# Substitutions in an antibody Fv modelled against an ESAT-6-like protein

The target was an ESAT-6-like protein from Brevibacteriaceae, or possibly one domain of it.

Target sequence: MSYFEVDSERVISAAGMANKSVETLSTETDALMAHLNSLADSWKGGAAQNFQSVAKEWEGVQRRVHESLGKIRDALQTAGTQYSDVENSNMRMFSA

Starting Fv: VH: QVQLVQSGAEVKKPGASVKVSCKASGYTFSNYFINWVRQAPGQGLEWMGWILPSYGYTNYAQKVQGRVTMTADTSTSTAYMDLRSLRSDDTAVYYCARAPQGGGFLALDVWGQGTTVTVSS VL: DIVMTQTPLSLSVTPGQPASISCKSSQSLDEQIFGTDLYWYLQKPGQPPQLLIYKISNRASGVPDRFSGSGSGTDFTLKISRVEAEDVGIYYCMQSNYNRATFGQGTKVEIK

Modelled complex:
């Protein structure tokens, strides 16, 4: 094992678990938005204005959450490919 | 690849019920909204509702509220639309369609092939 | 509910010429509490609909750049810069939020 070698199995496994978490968070965020929109649709009128203001703020936040989750997903996929390529290159070097 | 495959054509009498299936493959079925859209002969598209399979949450169009039940079986990756008390104006092609994650519930990016339901005396 | 009205309902185009389809909403999509998105679908003869444009102006994967969407408020437009034979079909706009969707009545595009 090289002194500077990255543990690619641990990185790939952790990336897989993180990607599952990204999918779950995306689903939960979408579910929450569906519920808040249903409440906003049902609860009309002046008394609901504070709720509508808070829900609108959350709608902006949830978009940023989805953007960040997408970036994490992309970074994890890139890391998985890079570590797989290094592992394949090392295997070719030693199997020849 | 992402694919939705629907059950075959149905012929029903007024007052009966129909249950259309939509089997998903190529993605994590439970995490994506499934929408149902119908199209009467020679007419445009009409949205009927959606289901989120992971929780069984549903939302129905007002026009079919009370007559429709949408369900999902995550163990078989299959969504169902059950329409009761059929009338002749329920004659249509019924589509299931998937929406991607991330606030696009109704960006219907993958569609089933359609199921023709005919309601006649 | 928000009613979506398309014009024209039918359009006959010489190949290579531009086409434009208008979609008007009965209420401003900008004024909805959670925002409402605008989509375009193409239904080719004998096929299910396919997503063409999402969120007003973004082309779906595999959609040629001759298709473009624009608009805001109540007025939205789909443009085809050069109509090809494969573009024949019925075009639908759709508005949707997290809970509801409504389609326009459709615009049939044919080749002369």
């Amino acid at each position: 094992m090289s002194y500077f070698e990255v543990d690619s199995e641990r990185v790939i496994s952790a990336a897989g678990m993180a990607n599952k978490s990204v999918e779950t968070l995306s689903t939960e965020t979408d579910a929450l938005m569906a519920h808040l929109n249903s409440l906003a649709d049902s609860w009309k009128g002046g008394a609901a204005q504070n709720f509508q203001s808070v829900a609108k703020e959350w709608e902006g936040v949830q978009r940023r959450v989805h953007e960040s989750l997408g970036k994490i997903r992309d970074a994890l996929q890139t890391a998985g490919t890079q570590y797989s390529d290094v592992e394949n290159s090392n295997m070719r070097m030693f199997s020849a | 690849q992402v694919q939705l495959v629907q059950s075959g054509a149905e012929v029903k009498k007024p007052g009966a019920s129909v249950k259309v299936s939509c089997k998903a493959s190529g993605y994590t079925f439970s995490n994506y909204f499934i929408n149902w859209v119908r199209q009467a002969p020679g007419q445009g598209l009409e949205w009927m509702g959606w289901i989120l399979p992971s929780y069984g949450y549903t939302n129905y169009a007002q026009k079919v509220q009370g007559r429709v039940t949408m369900t999902a079986d995550t163990s078989t990756s299959t969504a169902y639309m059950d329409l009761r008390s059929l009338r002749s104006d329920d004659t249509a092609v019924y589509y299931c369609a998937r929406a991607p994650q991330g606030g696009g519930f109704l960006a219907l990016d993958v569609w089933g092939q359609g199921t023709t339901v005919t309601v006649s005396s | 509910d928000i009613v979506m009205t398309q014009t024209p309902l039918s359009l006959s185009v010489t190949p290579g010429q531009p086409a434009s389809i208008s979609c008007k909403s009965s209420q401003s999509l900008d004024e909805q509490i959670f925002g409402t998105d605008l989509y375009w679908y193409l239904q080719k003869p004998g096929q299910p609909p396919q997503l063409l444009i999402y969120k007003i102006s973004n082309r779906a994967s595999g959609v040629p750049d001759r298709f473009s969407g624009s608009g805001s408020g109540t007025d939205f437009t789909l443009k085809i810069s050069r109509v090809e034979a494969e573009d024949v079909g019925i075009y639908y706009c759709m508005q949707s939020n997290y809970n509801r969707a409504t389609f326009g009545q459709g615009t049939k595009v044919e080749i002369k």

The site was almost entirely helical. One stretch ran from E23 to D41, mixing acidic residues with small ones such as T27, A31 and A34, and another carried K56, E59 and R63. Binder residues take the prefix H: (heavy) or L: (light), target residues take none, and numbering is sequential along each chain. Nothing was measured in a laboratory; all structures and outcomes were computed.

## The heavy loops and CDR-L3

Design 1 carried H:N31L/H:S54Y. H:N31 had hydrogen-bonded to E23, and H:S54 had grazed T27. Following these substitutions, the complex was predicted to be more stable, and this became the running best. H:L31 packed against E23 and T27 and made a backbone hydrogen bond to T27, while H:Y54 only brushed E28. The leucine's nonpolar cover may have helped, though neither change was isolated.

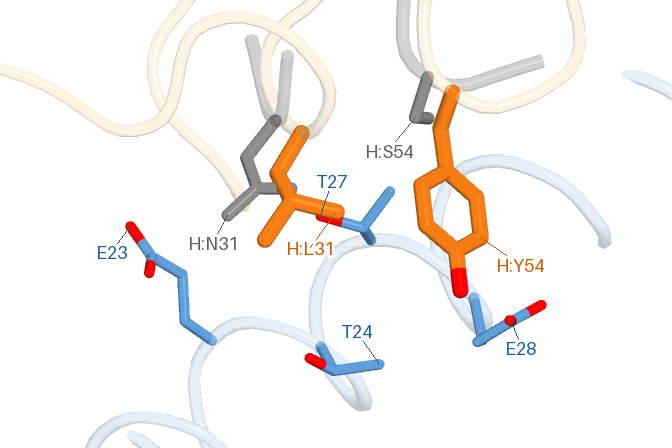
H:N31L/H:S54Y near E23, T24, T27 and E28, with old side chains gray, new ones orange and target residues blue. Here and below, any dashes link polar atoms that lie close in one sampled model; the description keeps to bonds found in a majority of the models.

Design 2 combined H:Y54L/H:G102K/H:F105E. H:Y54 had brushed E28, the H:G102 backbone had hydrogen-bonded to D30, and H:F105 had no lasting contact in the running best. Introducing them sharply decreased predicted affinity. No reliable pose emerged, so contacts could not explain the loss.

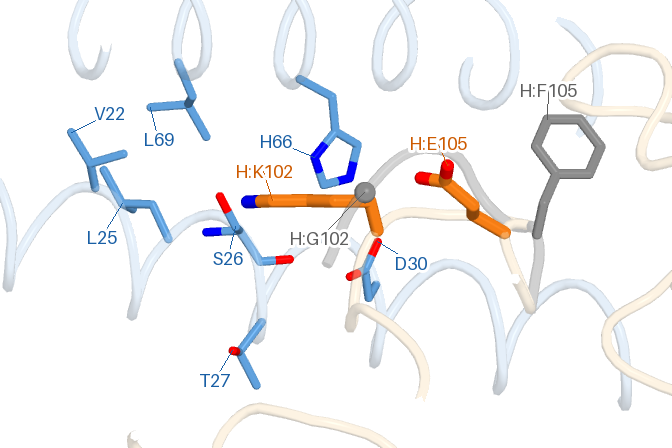
H:G102K/H:F105E laid onto the earlier pose, near S26, T27, D30 and H66.

Design 3, H:Y54R/L:R100L, replaced the tyrosine beside E28 and an arginine salt-bridged to D41. In this variant, modelled recognition was essentially intact, and the running best stayed. H:R54 paired with E28 while L:L100 lost touch with the target, so one salt bridge may have offset the other.

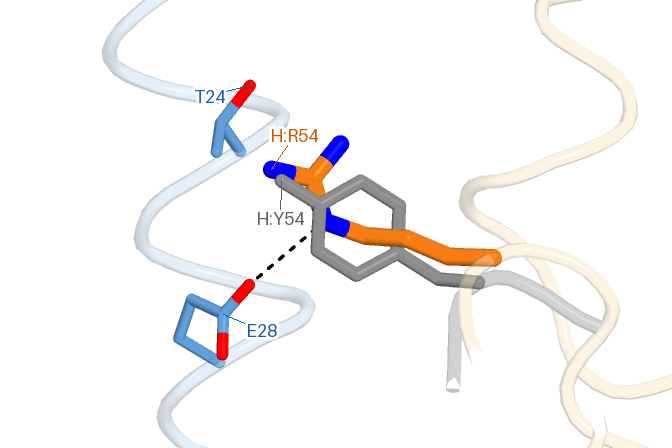
H:Y54R near T24 and E28.

Design 4, H:Y54S/H:F105H, changed two aromatic residues with little or no target contact. The model indicated greatly impaired binding and gave no dependable pose. Serine had been accommodated in the starting design, which cast suspicion on H:H105.

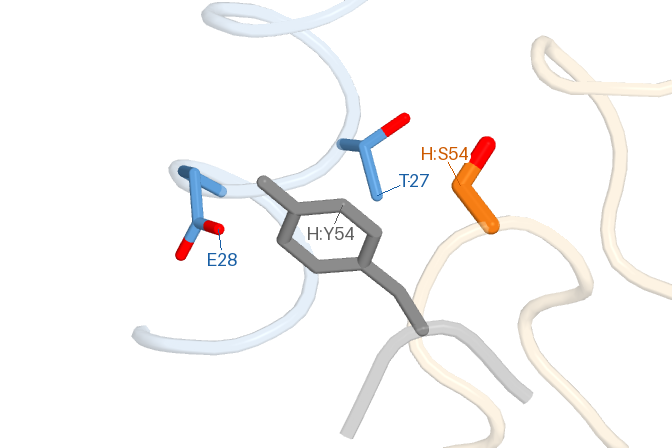
H:Y54S near T27 and E28.

Design 5 carried H:Q101Y/H:G104T. H:Q101 had touched E23 and S26 and hydrogen-bonded to T27 and the E23 backbone; H:G104 had no regular partner. With this pair, the binder was expected to bind far less avidly. It could not be placed confidently, perhaps because the added bulk distorted CDR-H3.

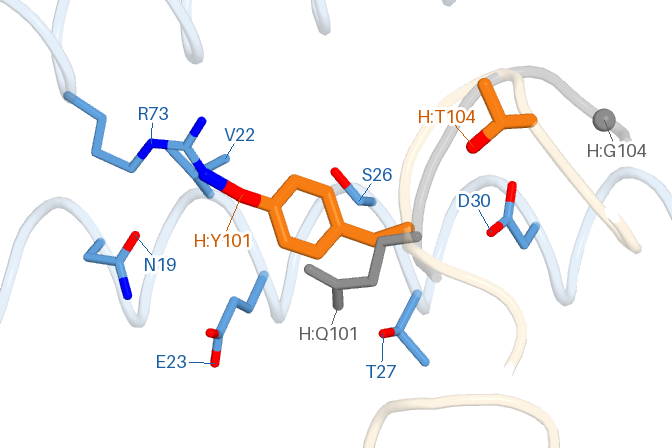
H:Q101Y/H:G104T near E23, S26, T27 and D30.

## CDR-L1 and the heavy loops

Design 6 carried H:Y57M/L:G35H. H:Y57 had rested on the target's H35, and L:G35 had scarcely reached E59 and R63. With both installed, the binder was predicted to be superior and became the running best. H:M57 lay against A31 and H35, while L:H35 packed against E59 and R63 and made a backbone hydrogen bond to E59. H:Y54 also engaged T27 and E28. Fuller packing by either chain could have contributed.

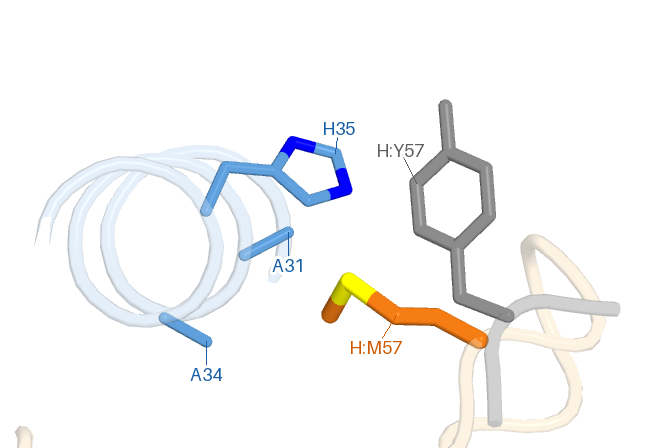
H:Y57M near the target's A31, A34 and H35.

Design 7 combined H:Y55H/H:F105R/L:H35D. H:Y55 had contacted E28 and A31, H:F105 by now touched D30 and A34, and L:H35 lay against E59 and R63. Following these substitutions, the computed complex was more stable, and all three were carried forward. L:D35 formed salt bridges with K56 and R63, which plausibly outweighed repulsion from nearby E59. H:H55 kept only the hydrogen bond to E28, and H:R105 rested on A34. Their separate contributions were unresolved.

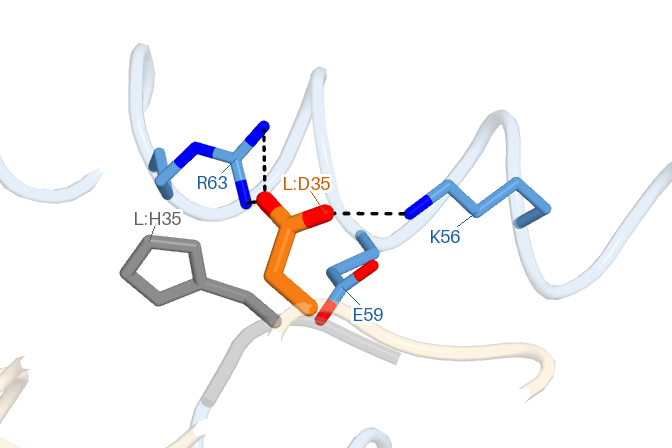
L:H35D near K56, E59 and R63.

Design 8, H:Q101P/L:D35S, replaced the glutamine hydrogen-bonded to E23 and T27 and the aspartate paired with K56 and R63. Introducing them decreased predicted affinity. H:P101 touched S26 and T27 without hydrogen bonds, and L:S35 traded the salt bridges for hydrogen bonds to E59 and R63. Either loss, or proline's rigidity, could have been responsible.

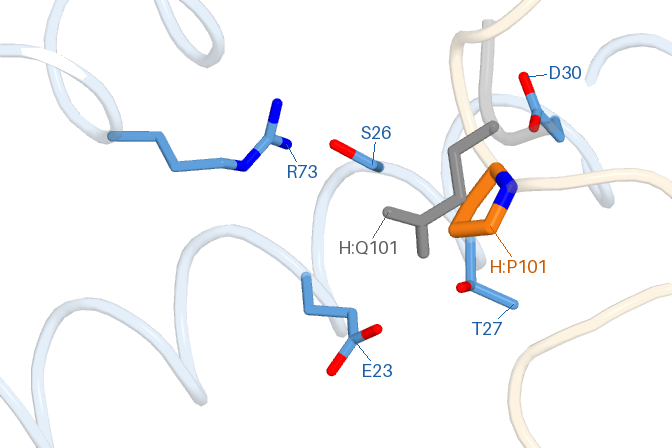
H:Q101P near E23, S26 and T27.

Design 9, H:G103Y/L:D35S, changed a glycine without persistent contacts and the same salt-bridging aspartate. In this variant, predicted recognition was about the same, and the running best stood. H:Y103 found no steady partner, and L:S35 hydrogen-bonded to E59. Unless the tyrosine compensated, the salt bridges were dispensable, pointing to proline as the likelier problem in design 8.

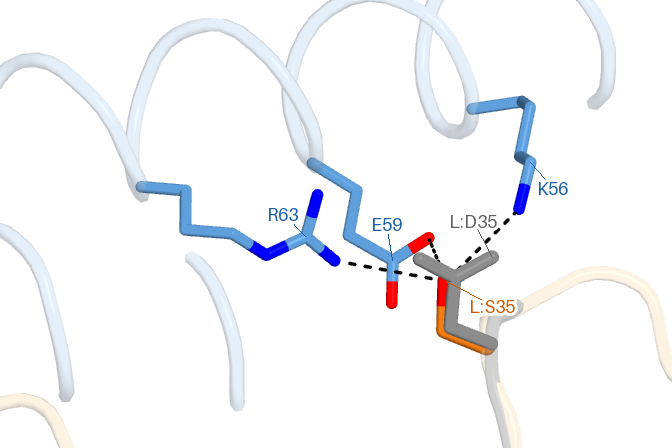
L:D35S near K56, E59 and R63.

Design 10 combined H:Y54K/H:Q101K/L:D35N. H:Y54 had leaned on T27, H:Q101 had bonded to E23 and T27, and L:D35 had bridged K56 and R63. The model indicated impaired binding. H:K54 and H:K101 formed salt bridges with E28 and E23 respectively, while L:N35 contacted only E59. The new charge pairs apparently did not make up for the lost polar contacts.

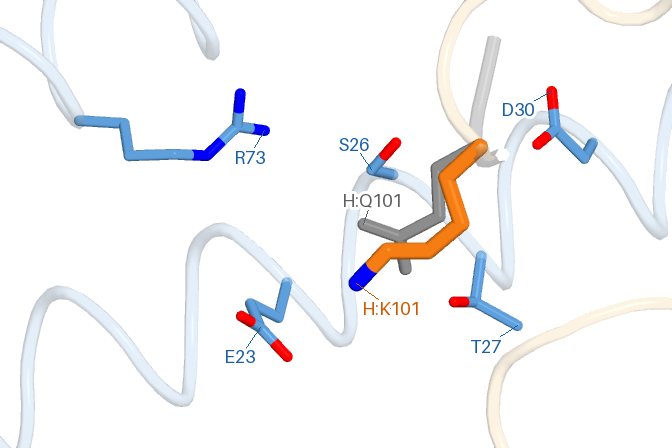
H:Q101K near E23, S26 and T27.

## The light-chain aromatics and heavy-chain contacts along the helix

Design 11 carried H:T28Y/L:F34R. H:T28 had hydrogen-bonded to E23, and L:F34 had nestled among M33, L36, N37, A40, A55 and E59. With this pair, the binder was expected to bind much less avidly. H:Y28 lay against K20 and E23, while L:R34 contacted N37 and formed a salt bridge with D41. Vacating a largely nonpolar patch was the probable cost, though the substitutions were not separated.

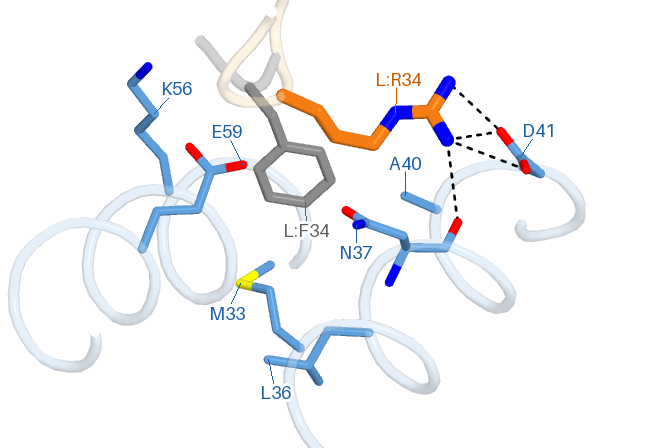
L:F34R near M33, L36, N37, A40 and D41.

Design 12 carried H:L31I/L:Y98F. H:L31 had covered E23 and T27, and L:Y98 had rested on A40 and D41. With both installed, the binder was predicted to be markedly inferior. H:I31 lost T27, L:F98 shifted to M33 and A34, and H:T28 and H:Q101 lost their hydrogen bonds to E23. Altered branching or the missing hydroxyl may have reseated the binder.

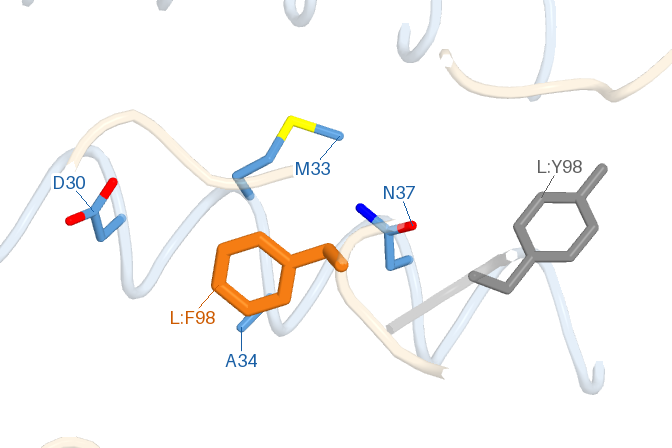
L:Y98F near D30, M33, A34 and N37, with the old binder laid onto the new pose.

Design 13, H:L31K/H:M57L, replaced the leucine on E23 and T27 and the methionine on A31 and H35. Following these substitutions, the modelled complex was far less stable. Without a trustworthy pose, the cause remained open.

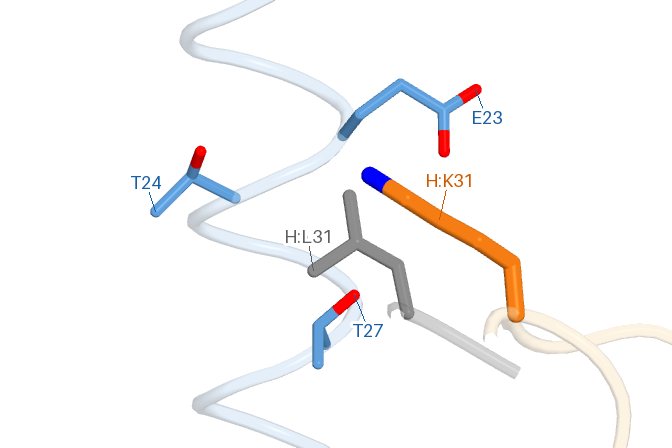
H:L31K near E23, T24 and T27.

Design 14, H:G102H/L:Y98R, changed the glycine bonded to D30 and the tyrosine on A40 and D41. Introducing them greatly decreased predicted affinity. H:H102 hydrogen-bonded to R73 instead of D30, L:R98 formed a salt bridge with D41, and L:D35 lost K56. Together with design 2, this suggested that the approach to D30 needed glycine, although neither design isolated it.

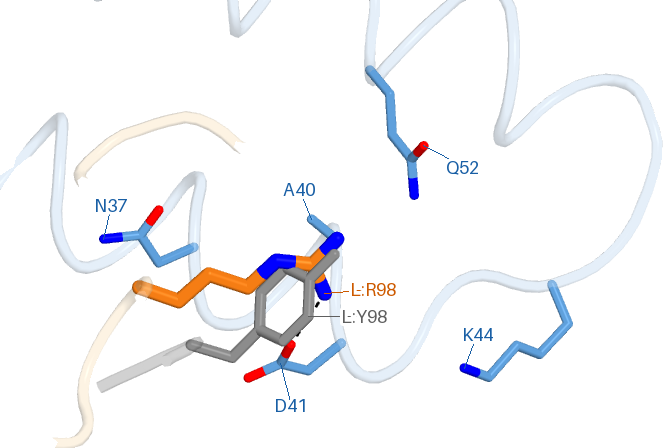
L:Y98R near N37, A40, D41 and K44.

Design 15 carried H:Y32K/H:W50V. H:Y32 had skimmed E23, and H:W50 had covered A34. In this variant, computed recognition was much poorer. Neither new residue held a contact. Valine was presumably too short to reach A34, and either aromatic may also have supported the loops.

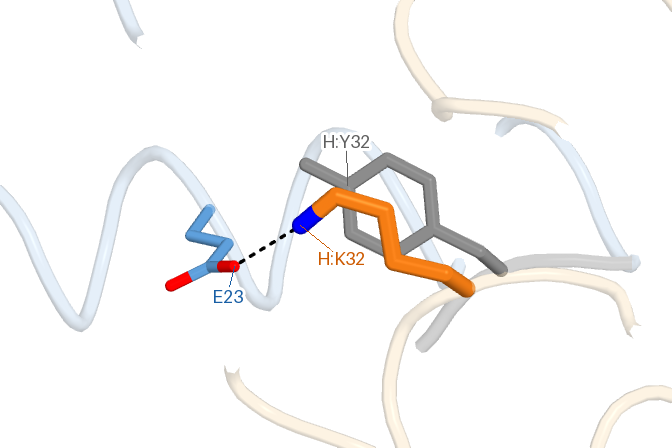
H:Y32K near E23.

Design 16 combined H:G56D/H:M57E/L:D35S. H:G56 had no consistent contact, H:M57 had covered A31 and H35, and L:D35 had paired with K56 and R63. The model indicated impaired binding. H:D56 stayed unengaged, H:E57 hydrogen-bonded to H35 but left A31, and L:S35 kept only the backbone bond to E59. Since design 9 had tolerated that serine, adding two carboxylates near an acidic helix seemed the likelier cause.

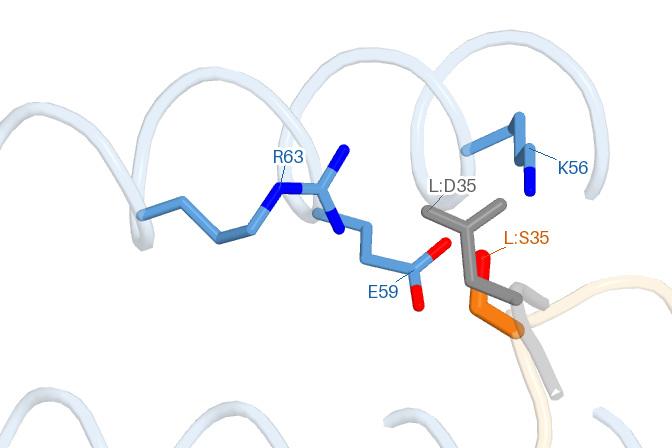
L:D35S beside K56, E59 and R63.

## The whole interface

Design 7 was the overall best, predicted to bind far better than the start, with moderate confidence in its interface. It carried H:N31L/H:S54Y/H:Y55H/H:Y57M/H:F105R/L:G35D.

Final Fv: VH: QVQLVQSGAEVKKPGASVKVSCKASGYTFSLYFINWVRQAPGQGLEWMGWILPYHGMTNYAQKVQGRVTMTADTSTSTAYMDLRSLRSDDTAVYYCARAPQGGGRLALDVWGQGTTVTVSS VL: DIVMTQTPLSLSVTPGQPASISCKSSQSLDEQIFDTDLYWYLQKPGQPPQLLIYKISNRASGVPDRFSGSGSGTDFTLKISRVEAEDVGIYYCMQSNYNRATFGQGTKVEIK

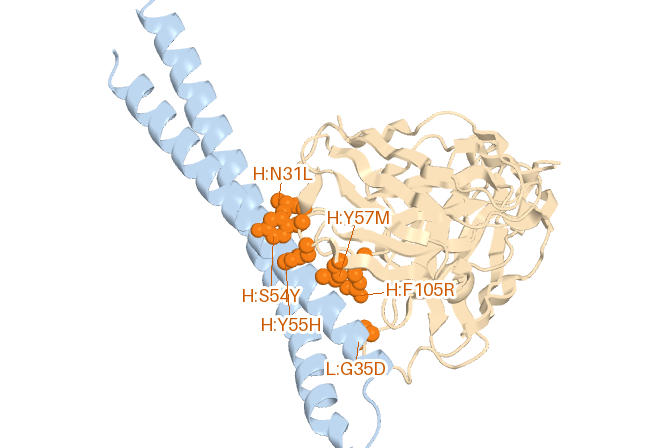
The final complex, with the target pale blue, the binder pale orange and side chains differing from the start as orange spheres.

The predictions, all from combined substitutions, favored well-fitted nonpolar and aromatic side chains: H:L31 on E23 and T27, H:W50 on A34, H:M57 on A31 and H35, L:F34 between the helical stretches, and L:Y98 on A40 and D41. They also favored hydrogen bonds from H:Q101 to E23 and T27, and from the H:G102 backbone to D30. L:D35 suited K56 and R63, although another small polar residue, serine, appeared acceptable.

The predictions disfavored variants that put charges in place of those packing residues, enlarged H:G102, or carried H:E105 or H:H105. Even the conservative pair H:L31I/L:Y98F fared badly. Although the site was acidic, no design with a new salt bridge to E23, E28 or D41 improved predicted binding, so close fit appeared to matter more than added charge pairs.